The target is a TFIIS-type domain-containing protein from Micrococcales.

Target sequence: MGSLSQAGSGHAPGTEECEVCGSARLTRLHLALADGTDVTFVSCHECEHRAWFPLDGDGTSLSRDEVVRRSSRG

Starting antibody Fv, with VH and VL each numbered sequentially: VH: QVQLQQPGAELVKPGASVKLSCKASGYTFTVYIINWVKQRPGQGLEWIGNIFALNDLKNYNERFKSKATLTVDTSSSTAYMQLSSLTSDDSAVYYCARGLDEDGYEDYWGQGTLVTVSA VL: EIVMTQAAPSVPVTPGESVSISCRSSKSLLNLFGINLLYWFLQRPGQSPQLLIYRASNLASGVPDRFSGSGSGTAFTLRISRVEAEDVGVYYCLQDMPSSITFGAGTKLELK

Structure prediction before any mutation:
């Protein structure tokens, strides 16, 4: 639930370091995909890896197919 | 140095369309949101919509869905907003602004384009 | 749609005074992590808007610490200690739920 102290985090689980290279030099954005899914988008400054992490997820990034599907509005 | 360049002015006739540009430099264009904001003379700010080029994610204020169309050209790092069926109510300054990232707490705005709709 | 209300269209102030500007939202702006997605902008005459406060209470880069933000949920306040002439302009609150942004109507700070 969101009432416990997560105020300092503001990011989805799994977004402290790049999941590919381990770098902490990330751009992080809060986005809402077209289906209403809130994500933390990350872009790594070192390896340019880009990924979308659901805010209510377990630290696993969405696949590219899933991002495309959830970014489309029929 | 992050910059958003907008033309200073556009003079257009009622009923026509205009396509406003916002050329970004100094950062990776595709991984930030570009917002568009309207301000009529002496009036407040109205959010028109935004666009995130990397996954073609667009959001519009309901009041502008039939008026504005947002696009990007990633090869030139340029965001565009087309305004259709222009009336005098569309005469305003239009800003583009880069969205915040969570690690940098600076905003970046263009200088705005003054659109004047006049017969 | 989230409606942002700034009840005061203008606030006259004498330089050196402290002032508060209020903003209310029609819905809570708290996200899942207890962070308020509320922002304050200043537009000085003839200029583009400038971010002052992000996430209700955090100073943006380069903003003097005489500015502060407070509040949570649906009620927020911007406080300016020891107002200076350069603080003249229109102050806007806004909510930034990423798929939808709404500005308040603005509160003009005027020198008496």
């Amino acid at each position: 639930m969101g009432s416990l102290s997560q105020a300092g985090s503001g990011h989805a689980p799994g977004t402290e370091e790049c999941e590919v290279c381990g770098s902490a030099r990330l751009t992080r954005l809060h986005l809402a995909l077209a289906d209403g899914t809130d994500v933390t988008f990350v872009s790594c400054h070192e390896c340019e890896h880009r990924a979308w992490f659901p805010l209510d997820g377990d630290g696993t990034s969405l696949s590219r197919d899933e991002v495309v599907r959830r970014s489309s509005r029929g | 140095q992050v910059q958003l360049q907008q033309p200073g002015a556009e003079l257009v006739k009622p009923g026509a369309s205009v396509k406003l540009s916002c050329k970004a430099s100094g950062y990776t264009f595709t991984v930030y949101i570009i917002n568009w904001v309207k301000q009529r003379p002496g009036q407040g700010l109205e959010w028109i919509g935004n666009i995130f080029a990397l996954n073609d994610l667009k959001n519009y204020n309901e009041r502008f869905k039939s008026k504005a169309t947002l696009t990007v050209d990633t090869s030139s790092s340029t965001a565009y907003m087309q305004l259709s069926s222009l009336t005098s109510d569309d005469s305003a300054v239009y800003y583009c602004a880069r969205g915040l990232d969570e690690d940098g707490y600076e905003d970046y705005w263009g200088q705005g384009t003054l659109v004047t709709v006049s017969a | 749609e989230i409606v942002m209300t700034q009840a005061a269209p203008s606030v006259p102030v004498t330089p050196g005074e402290s002032v508060s500007i209020s903003c209310r939202s029609s819905k809570s702006l708290l996200n899942l992590f207890g962070i308020n997605l509320l922002y304050w902008f200043l537009q000085r005459p003839g200029q583009s808007p400038q971010l002052l406060i992000y996430r209700a209470s955090n100073l943006a880069s380069g903003v003097p610490d005489r500015f502060s933000g407070s509040g949570s949920g649906t009620a927020f306040t911007l406080r300016i200690s020891r107002v200076e002439a350069e603080d003249v302009g229109v102050y806007y609150c806004l909510q930034d739920m990423p798929s939808s942004i709404t500005f308040g109507a603005g509160t003009k700070l005027e020198l008496k």

Every structure and binding outcome here came from prediction, and nothing was measured.

## Mutant 1: VH V31H and D103V

VH V31 sat against target F41, S43 and R50, while VH D103 formed a salt bridge with target R28. With both mutated, the modelled interaction got much weaker, and no reliable pose emerged. Histidine may have crowded a site suited to valine, and valine at 103 could not pair with arginine, so either mutation was a plausible cause.

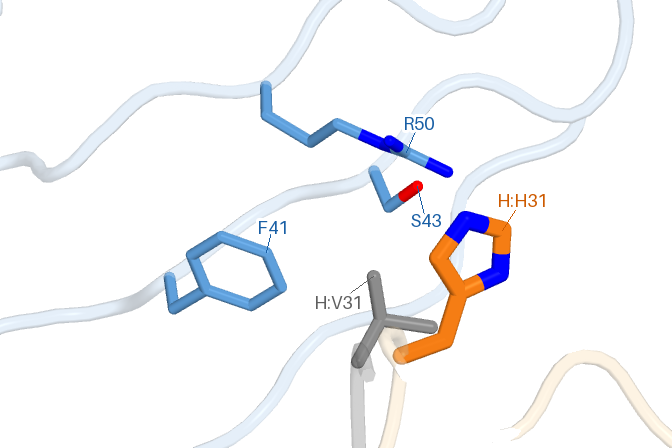
VH V31H overlaid on the earlier pose near target F41, S43 and R50, with the old side chain gray, the new one orange and target residues blue. The close-ups each come from a single predicted structure, whose polar contacts are dashed; the text goes by what most predictions agree on, which may be fewer bonds.

## Mutant 2: VH I33Y and L54W

VH I33 touched target L31, and VH L54 lay against target F41, R50 and W52. Putting aromatics at both positions greatly weakened the modelled interaction. The antibody could not be placed with confidence, perhaps because the rings needed more room than this hydrophobic patch offered.

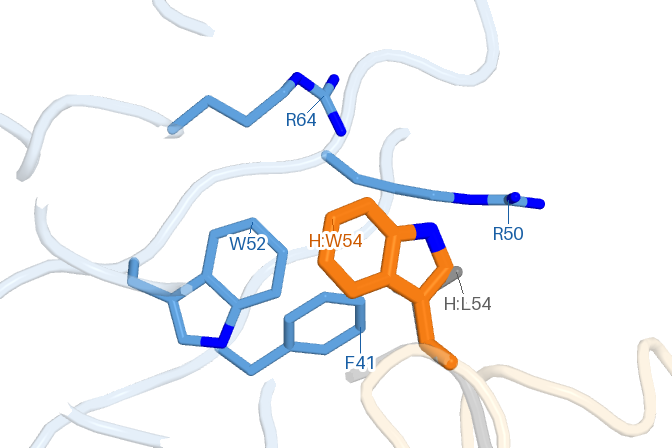
VH L54W with target F41, R50, W52 and R64.

## Mutant 3: VH I33W and L57V, VL P98I

These residues lined one stretch of the target: VH I33 met L31, VH L57 met L33 and A34, and VL P98 met H30 and L31. The modelled interaction came out far weaker, with no dependable pose. All the replacements were hydrophobic, which suggested that shape mattered too: tryptophan added bulk, valine shortened the reach, and losing proline freed the backbone.

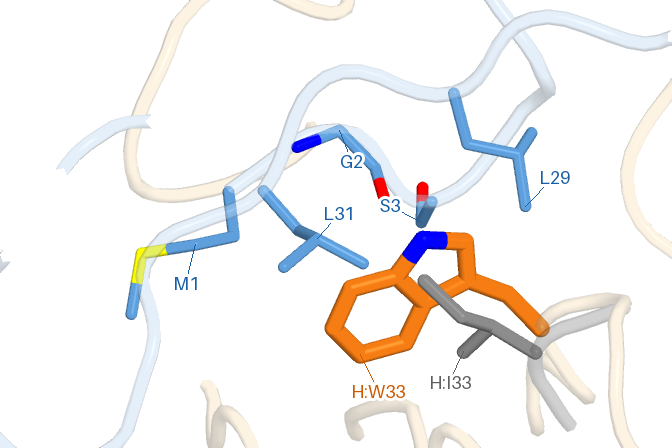
VH I33W with target M1, G2, S3, L29 and L31.

## Mutant 4: VH E102N, VL L32H and F33Y

VH E102 hydrogen-bonded to target H11 and paired backbone to backbone with target R28. VL L32 grazed target L55 and D56, and VL F33 rested on target Q6, G10, H11 and L55. The mutations left the modelled interaction much weaker and the pose uncertain. Removing a charge while making the VL patch more polar may have disturbed both sites.

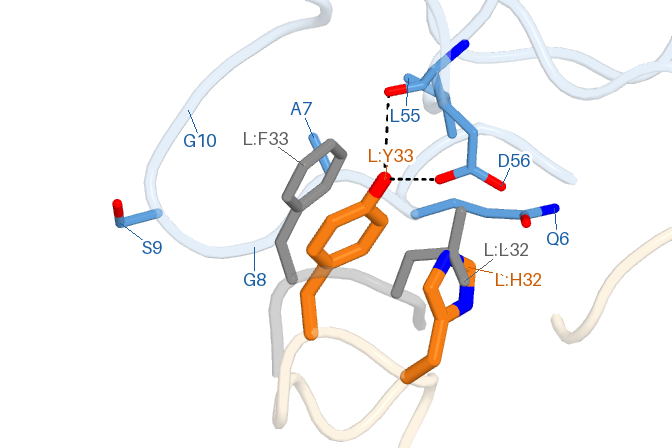
VL F33Y and L32H with target Q6 through G10, L55 and D56.

## Mutant 5: VH I33F, VL I35A and L37M

VH I33 contacted target L31, whereas VL I35 and L37 only brushed target G10 and H30, respectively. The modelled interaction got weaker. VH F33 still reached target L31, but the pose shifted and neither new VL residue held a contact. The larger ring may have nudged the antibody aside.

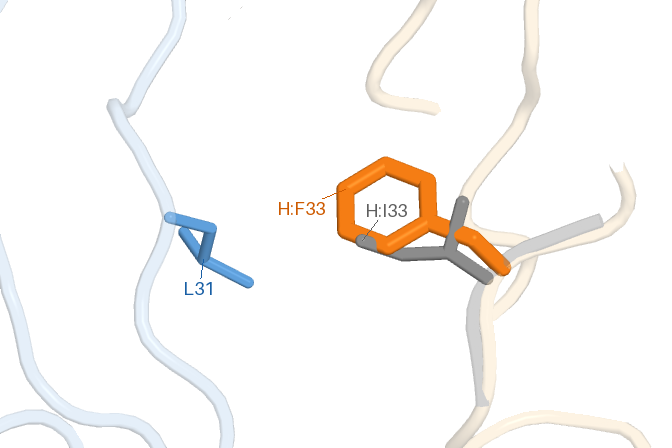
VH I33F beside target L31.

## Mutant 6: VH N55K, L100I and D101E

VH N55 leaned on target W52 and hydrogen-bonded to target S71. VH L100 skimmed target L29, and VH D101 touched target T27. A large weakening of the modelled interaction followed, with no trustworthy pose. Lysine may have been unwelcome near target R64 and the hydrophobic W52, though the CDR-H3 mutations could also have been responsible.

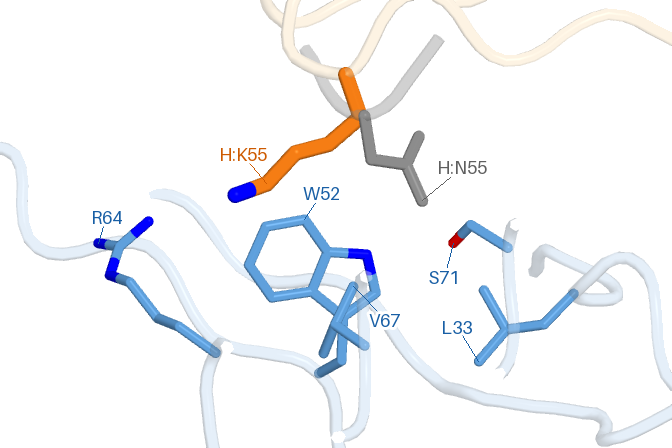
VH N55K overlaid on the earlier pose near target L33, W52, R64, V67 and S71.

## Mutant 7: VH Y32H, VL D96S and S99T

VH Y32 lay against target T27 and L29. VL D96 had no lasting contact, and VL S99 just reached target A32. The modelled interaction got much stronger, and this became the working design.

VH H32 now only grazed T27 and L29, and the VL contacts were unchanged. Elsewhere, VH I33 gained target L29, VH E102 gained a hydrogen bond to target T40, and VH D103 gained one to target H11, while VH D101 loosened from target T27. The smaller ring may have let neighbouring residues settle, but no mutation was tested alone.

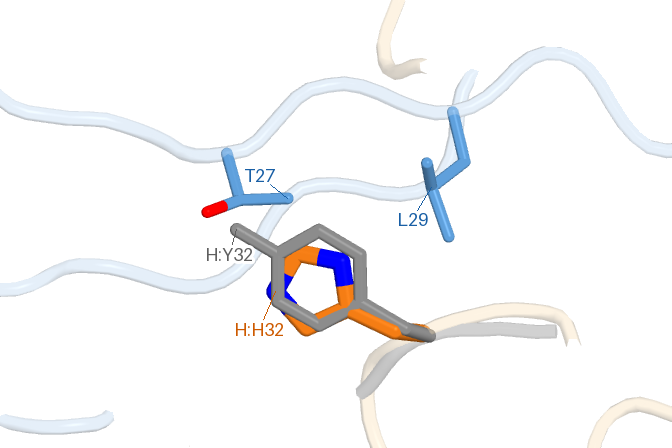
VH Y32H beside target T27 and L29.

## Mutant 8: VH F52Y, D56G and E102I

VH F52 nestled among target L29, L31 and F41, while VH D56 made no stable contact. VH E102 held the backbone of target R28 and hydrogen-bonded to target T40. Compared with the working design, the modelled interaction was far weaker, and the pose was unresolved. Tyrosine may have buried a hydroxyl among nonpolar groups, and isoleucine had no side-chain hydrogen bond to offer.

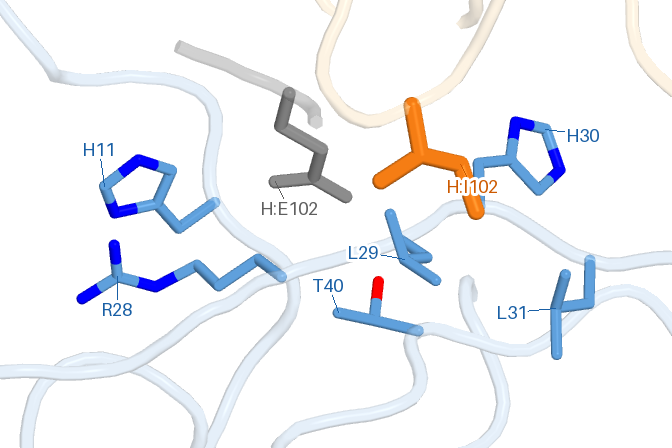
VH E102I overlaid on the earlier pose near target H11, R28 through L31, and T40.

## Mutant 9: VH F52I and D103T

VH F52 covered target L29, L31 and F41, and VH D103 engaged both target H11 and R28. Replacing them made the modelled interaction much weaker. No convincing pose remained, possibly because isoleucine filled the hydrophobic site poorly or because neutral threonine gave up the salt bridge.

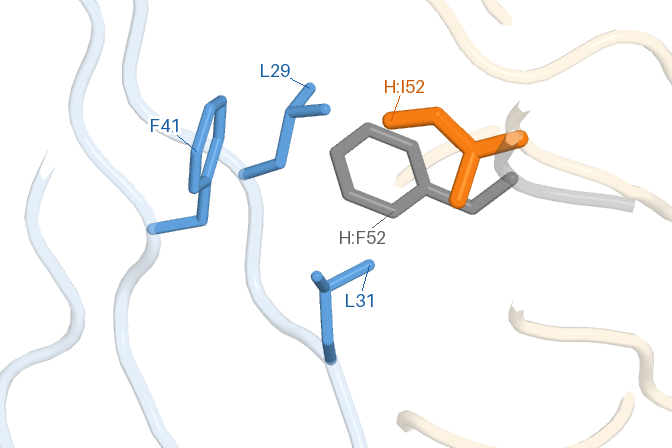
VH F52I overlaid on the earlier pose near target L29, L31 and F41.

## Mutant 10: VH D101I, VL F33T and I35Q

VH D101 lightly touched target T27, R28 and L29. VL F33 spanned target G10, H11, A12 and L55, and VL I35 had no persistent partner. The modelled interaction weakened sharply.

VL T33 kept G10 and L55 and hydrogen-bonded to the G10 backbone, VL Q35 reached G10, and VH I101 grazed target H30. However, VH E102 lost its hydrogen bonds to target R28 and T40. The new contacts apparently did not make up for that or for the missing ring.

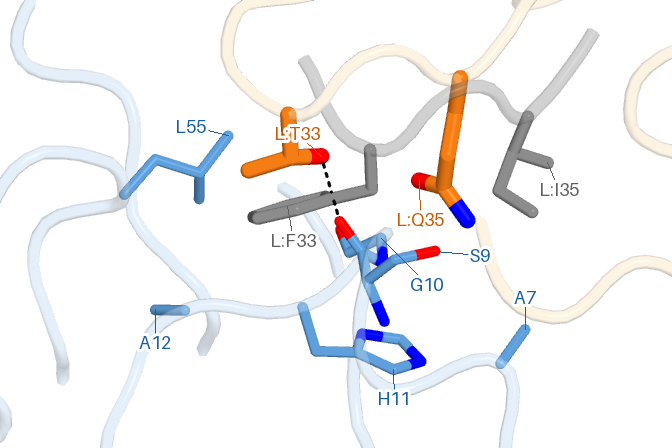
VL F33T and I35Q with target A7, S9 through A12, and L55.

## Mutant 11: VH L54M and D103W, VL P98R

VH L54 rested on target F41 and W52, VH D103 bonded to target H11 and R28, and VL P98 lay along target H30, L31 and A32. This combination gave a much weaker modelled interaction and no credible pose. Likely costs included the lost salt bridge and a long, charged arginine where compact proline had fitted.

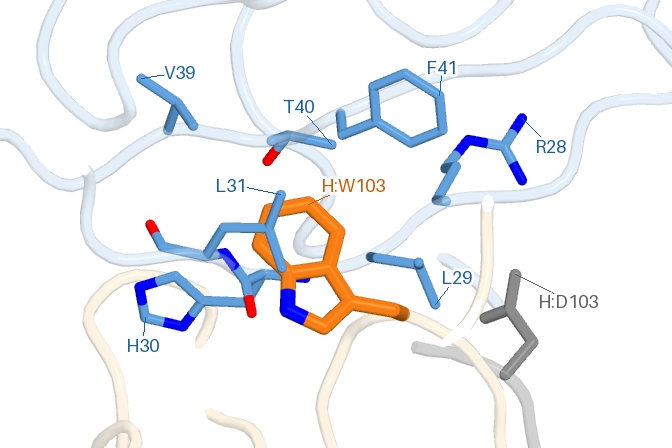
VH D103W overlaid on the earlier pose near target R28 through L31 and V39 through F41.

## Mutant 12: VH N55F and K58G

VH N55 hydrogen-bonded to target S71, and VH K58 made glancing contact with target R73. The modelled interaction became far weaker.

VH F55 settled against target W52, V67 and S71, and VH T30 gained a hydrogen bond to target R50. Meanwhile, VH G58 touched nothing consistently and VH L57 lost target L33. The ring's bulk or glycine's flexibility may have unsettled CDR-H2.

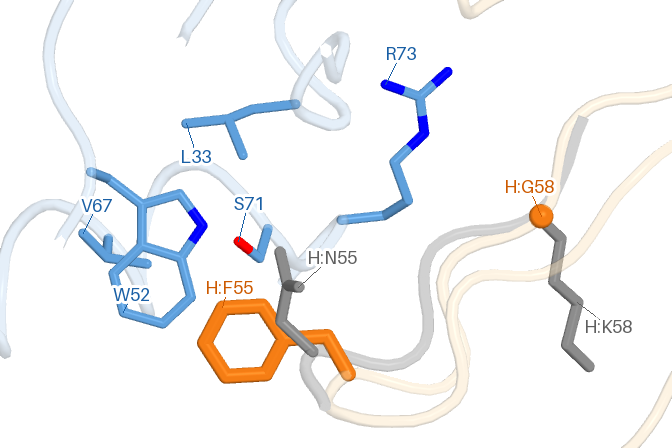
VH N55F and K58G with target L33, W52, V67, S71 and R73.

## Mutant 13: VH V31P, F52W and L57F

VH V31 contacted target F41, S43 and R50, VH F52 contacted target L29, L31 and F41, and VH L57 contacted target L31 and L33. The result was a much weaker modelled interaction, without a well-defined pose. The larger rings may have competed for space around target L31, and proline could have distorted CDR-H1.

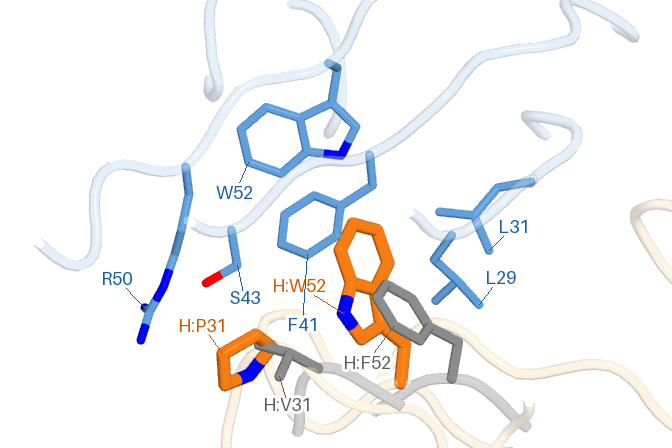
VH V31P and F52W with target L29, L31, F41, S43, R50 and W52.

## Mutant 14: VH N55L, VL L32I

VH N55 made its hydrogen bond to target S71, and VL L32 sat against target L55. The modelled interaction got stronger, so both mutations entered the working design.

VH L55 traded the hydrogen bond for contact with target W52 and V67, while VL I32 kept the same partner. Leucine plausibly suited this nonpolar site, without lysine's charge or phenylalanine's bulk, although the VL mutation may have contributed.

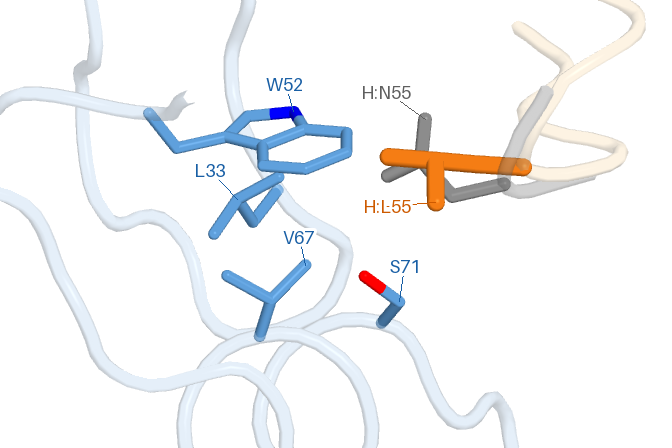
VH N55L with target L33, W52, V67 and S71.

## Mutant 15: VH F52L, K58L and E102Y

VH F52 sat among target L29, L31 and F41, VH K58 had no regular contact, and VH E102 bonded to target R28 and T40. Against the updated working design, the modelled interaction was much weaker and the pose unreliable. Leucine may have underfilled the phenylalanine site, and tyrosine was probably a poor substitute for a flexible carboxylate side chain.

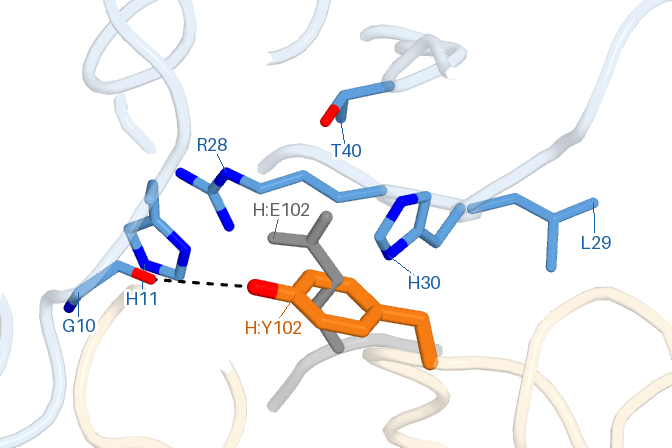
VH E102Y with target G10, H11, R28, L29, H30 and T40.

## Mutant 16: VH L100S and E106F, VL F33L

VH L100 brushed target L29, VH E106 had no stable partner, and VL F33 covered target G10, H11, A12 and L55. The modelled interaction got far weaker.

The VH replacements added no contacts, and VL L33 lost target G10. The pose moved: VH L54 gained target R50, VH L55 gained target F41, and VH D101 bonded to the target R28 backbone, but VH V31 lost target F41, S43 and R50. The CDR-H3 mutations may have acted indirectly by reshaping their loop.

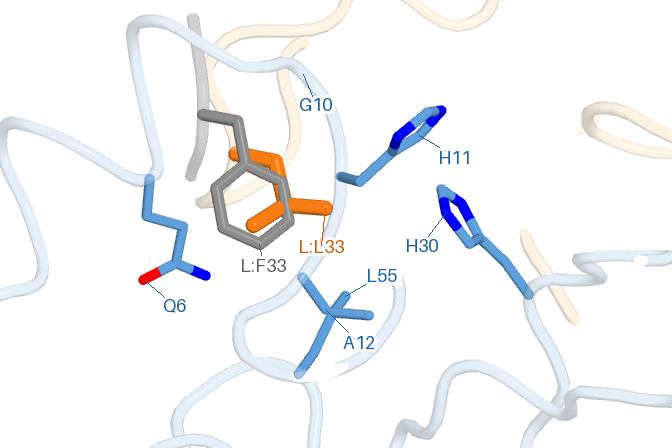
VL F33L with target Q6, G10, H11, A12, H30 and L55.

## Mutant 17: VH D107V, VL F33L

VH D107 made no sustained target contact, while VL F33 lay across target G10, H11, A12 and L55. This pair weakened the modelled interaction.

VH V107 also stayed clear of the target, and VL L33 again missed G10. VH E102 exchanged target R28 and T40 for L29, VH D101 bonded to the target H30 backbone, and VH H32 closed on target T27. CDR-H3 seemed to have slipped along the target strand, though either mutation could have caused that.

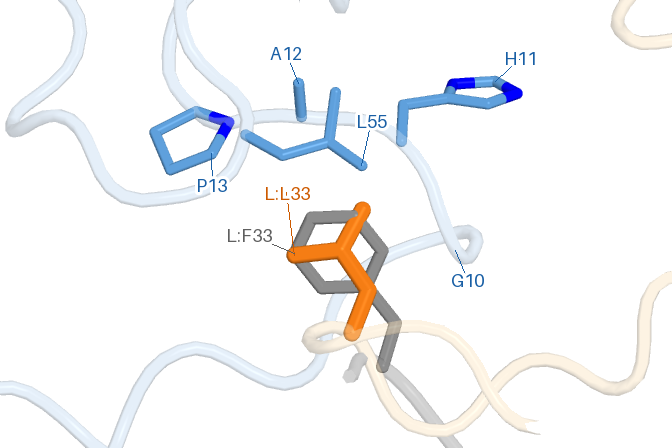
VL F33L with target G10 through P13 and L55.

## Mutant 18: VH L57I, E102W and D103V

VH L57 touched target L33 and A34, while VH E102 and D103 together bonded to target H11, R28 and T40. The modelled interaction ended up much weaker, and no pose could be trusted. Replacing both acids with hydrophobic residues probably dismantled that polar network.

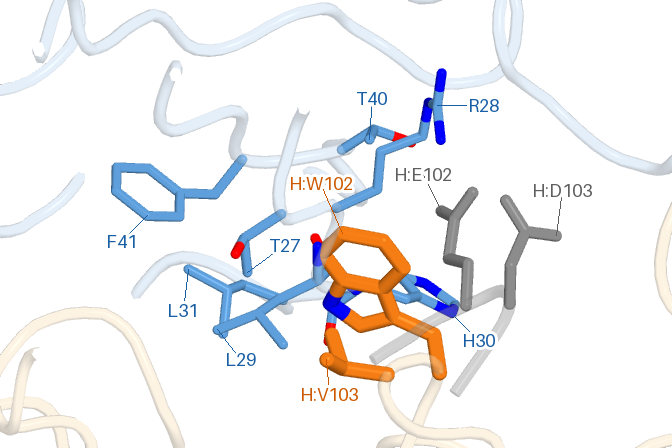
VH E102W and D103V overlaid on the earlier pose near target T27 through L31, T40 and F41.

## The resulting design

Mutant 14 was the best overall, carrying VH Y32H and N55L with VL L32I, D96S and S99T. Its modelled interaction was much stronger than the starting design's, and its interface was predicted with confidence.

Final sequence: VH: QVQLQQPGAELVKPGASVKLSCKASGYTFTVHIINWVKQRPGQGLEWIGNIFALLDLKNYNERFKSKATLTVDTSSSTAYMQLSSLTSDDSAVYYCARGLDEDGYEDYWGQGTLVTVSA VL: EIVMTQAAPSVPVTPGESVSISCRSSKSLLNIFGINLLYWFLQRPGQSPQLLIYRASNLASGVPDRFSGSGSGTAFTLRISRVEAEDVGVYYCLQSMPTSITFGAGTKLELK

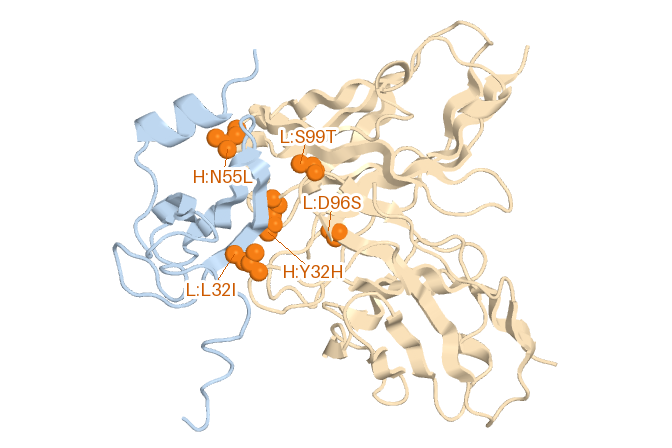
The final complex, with the target pale blue, the antibody pale orange and side chains that differ from the start as orange spheres.

## What the target wanted

Because mutations always came in groups, these preferences were inferences. The predictions favored a closely fitted hydrophobic surface: VH I33 and F52 over target L29 and L31, with VH V31, F52 and L54 around target F41. Leucines suited VH 55, against target W52 and V67, and VH 57, against target L33 and A34. VL contributed compact P98 along target H30 to A32, the F33 ring over target G10 to A12, and I32 beside target L55.

They also favored acidic side chains in CDR-H3, with VH E102 bonding to target T40 and the R28 backbone, and VH D103 pairing with target R28 and H11. VH H32 with VL S96 and T99 was favored as a set, despite little direct contact.

The changes to avoid, going by the predictions, were aromatics at VH 33, lysine or phenylalanine at VH 55, loss of either acid at VH 102 and 103, and the tested replacements for VH F52, VL F33 and VL P98.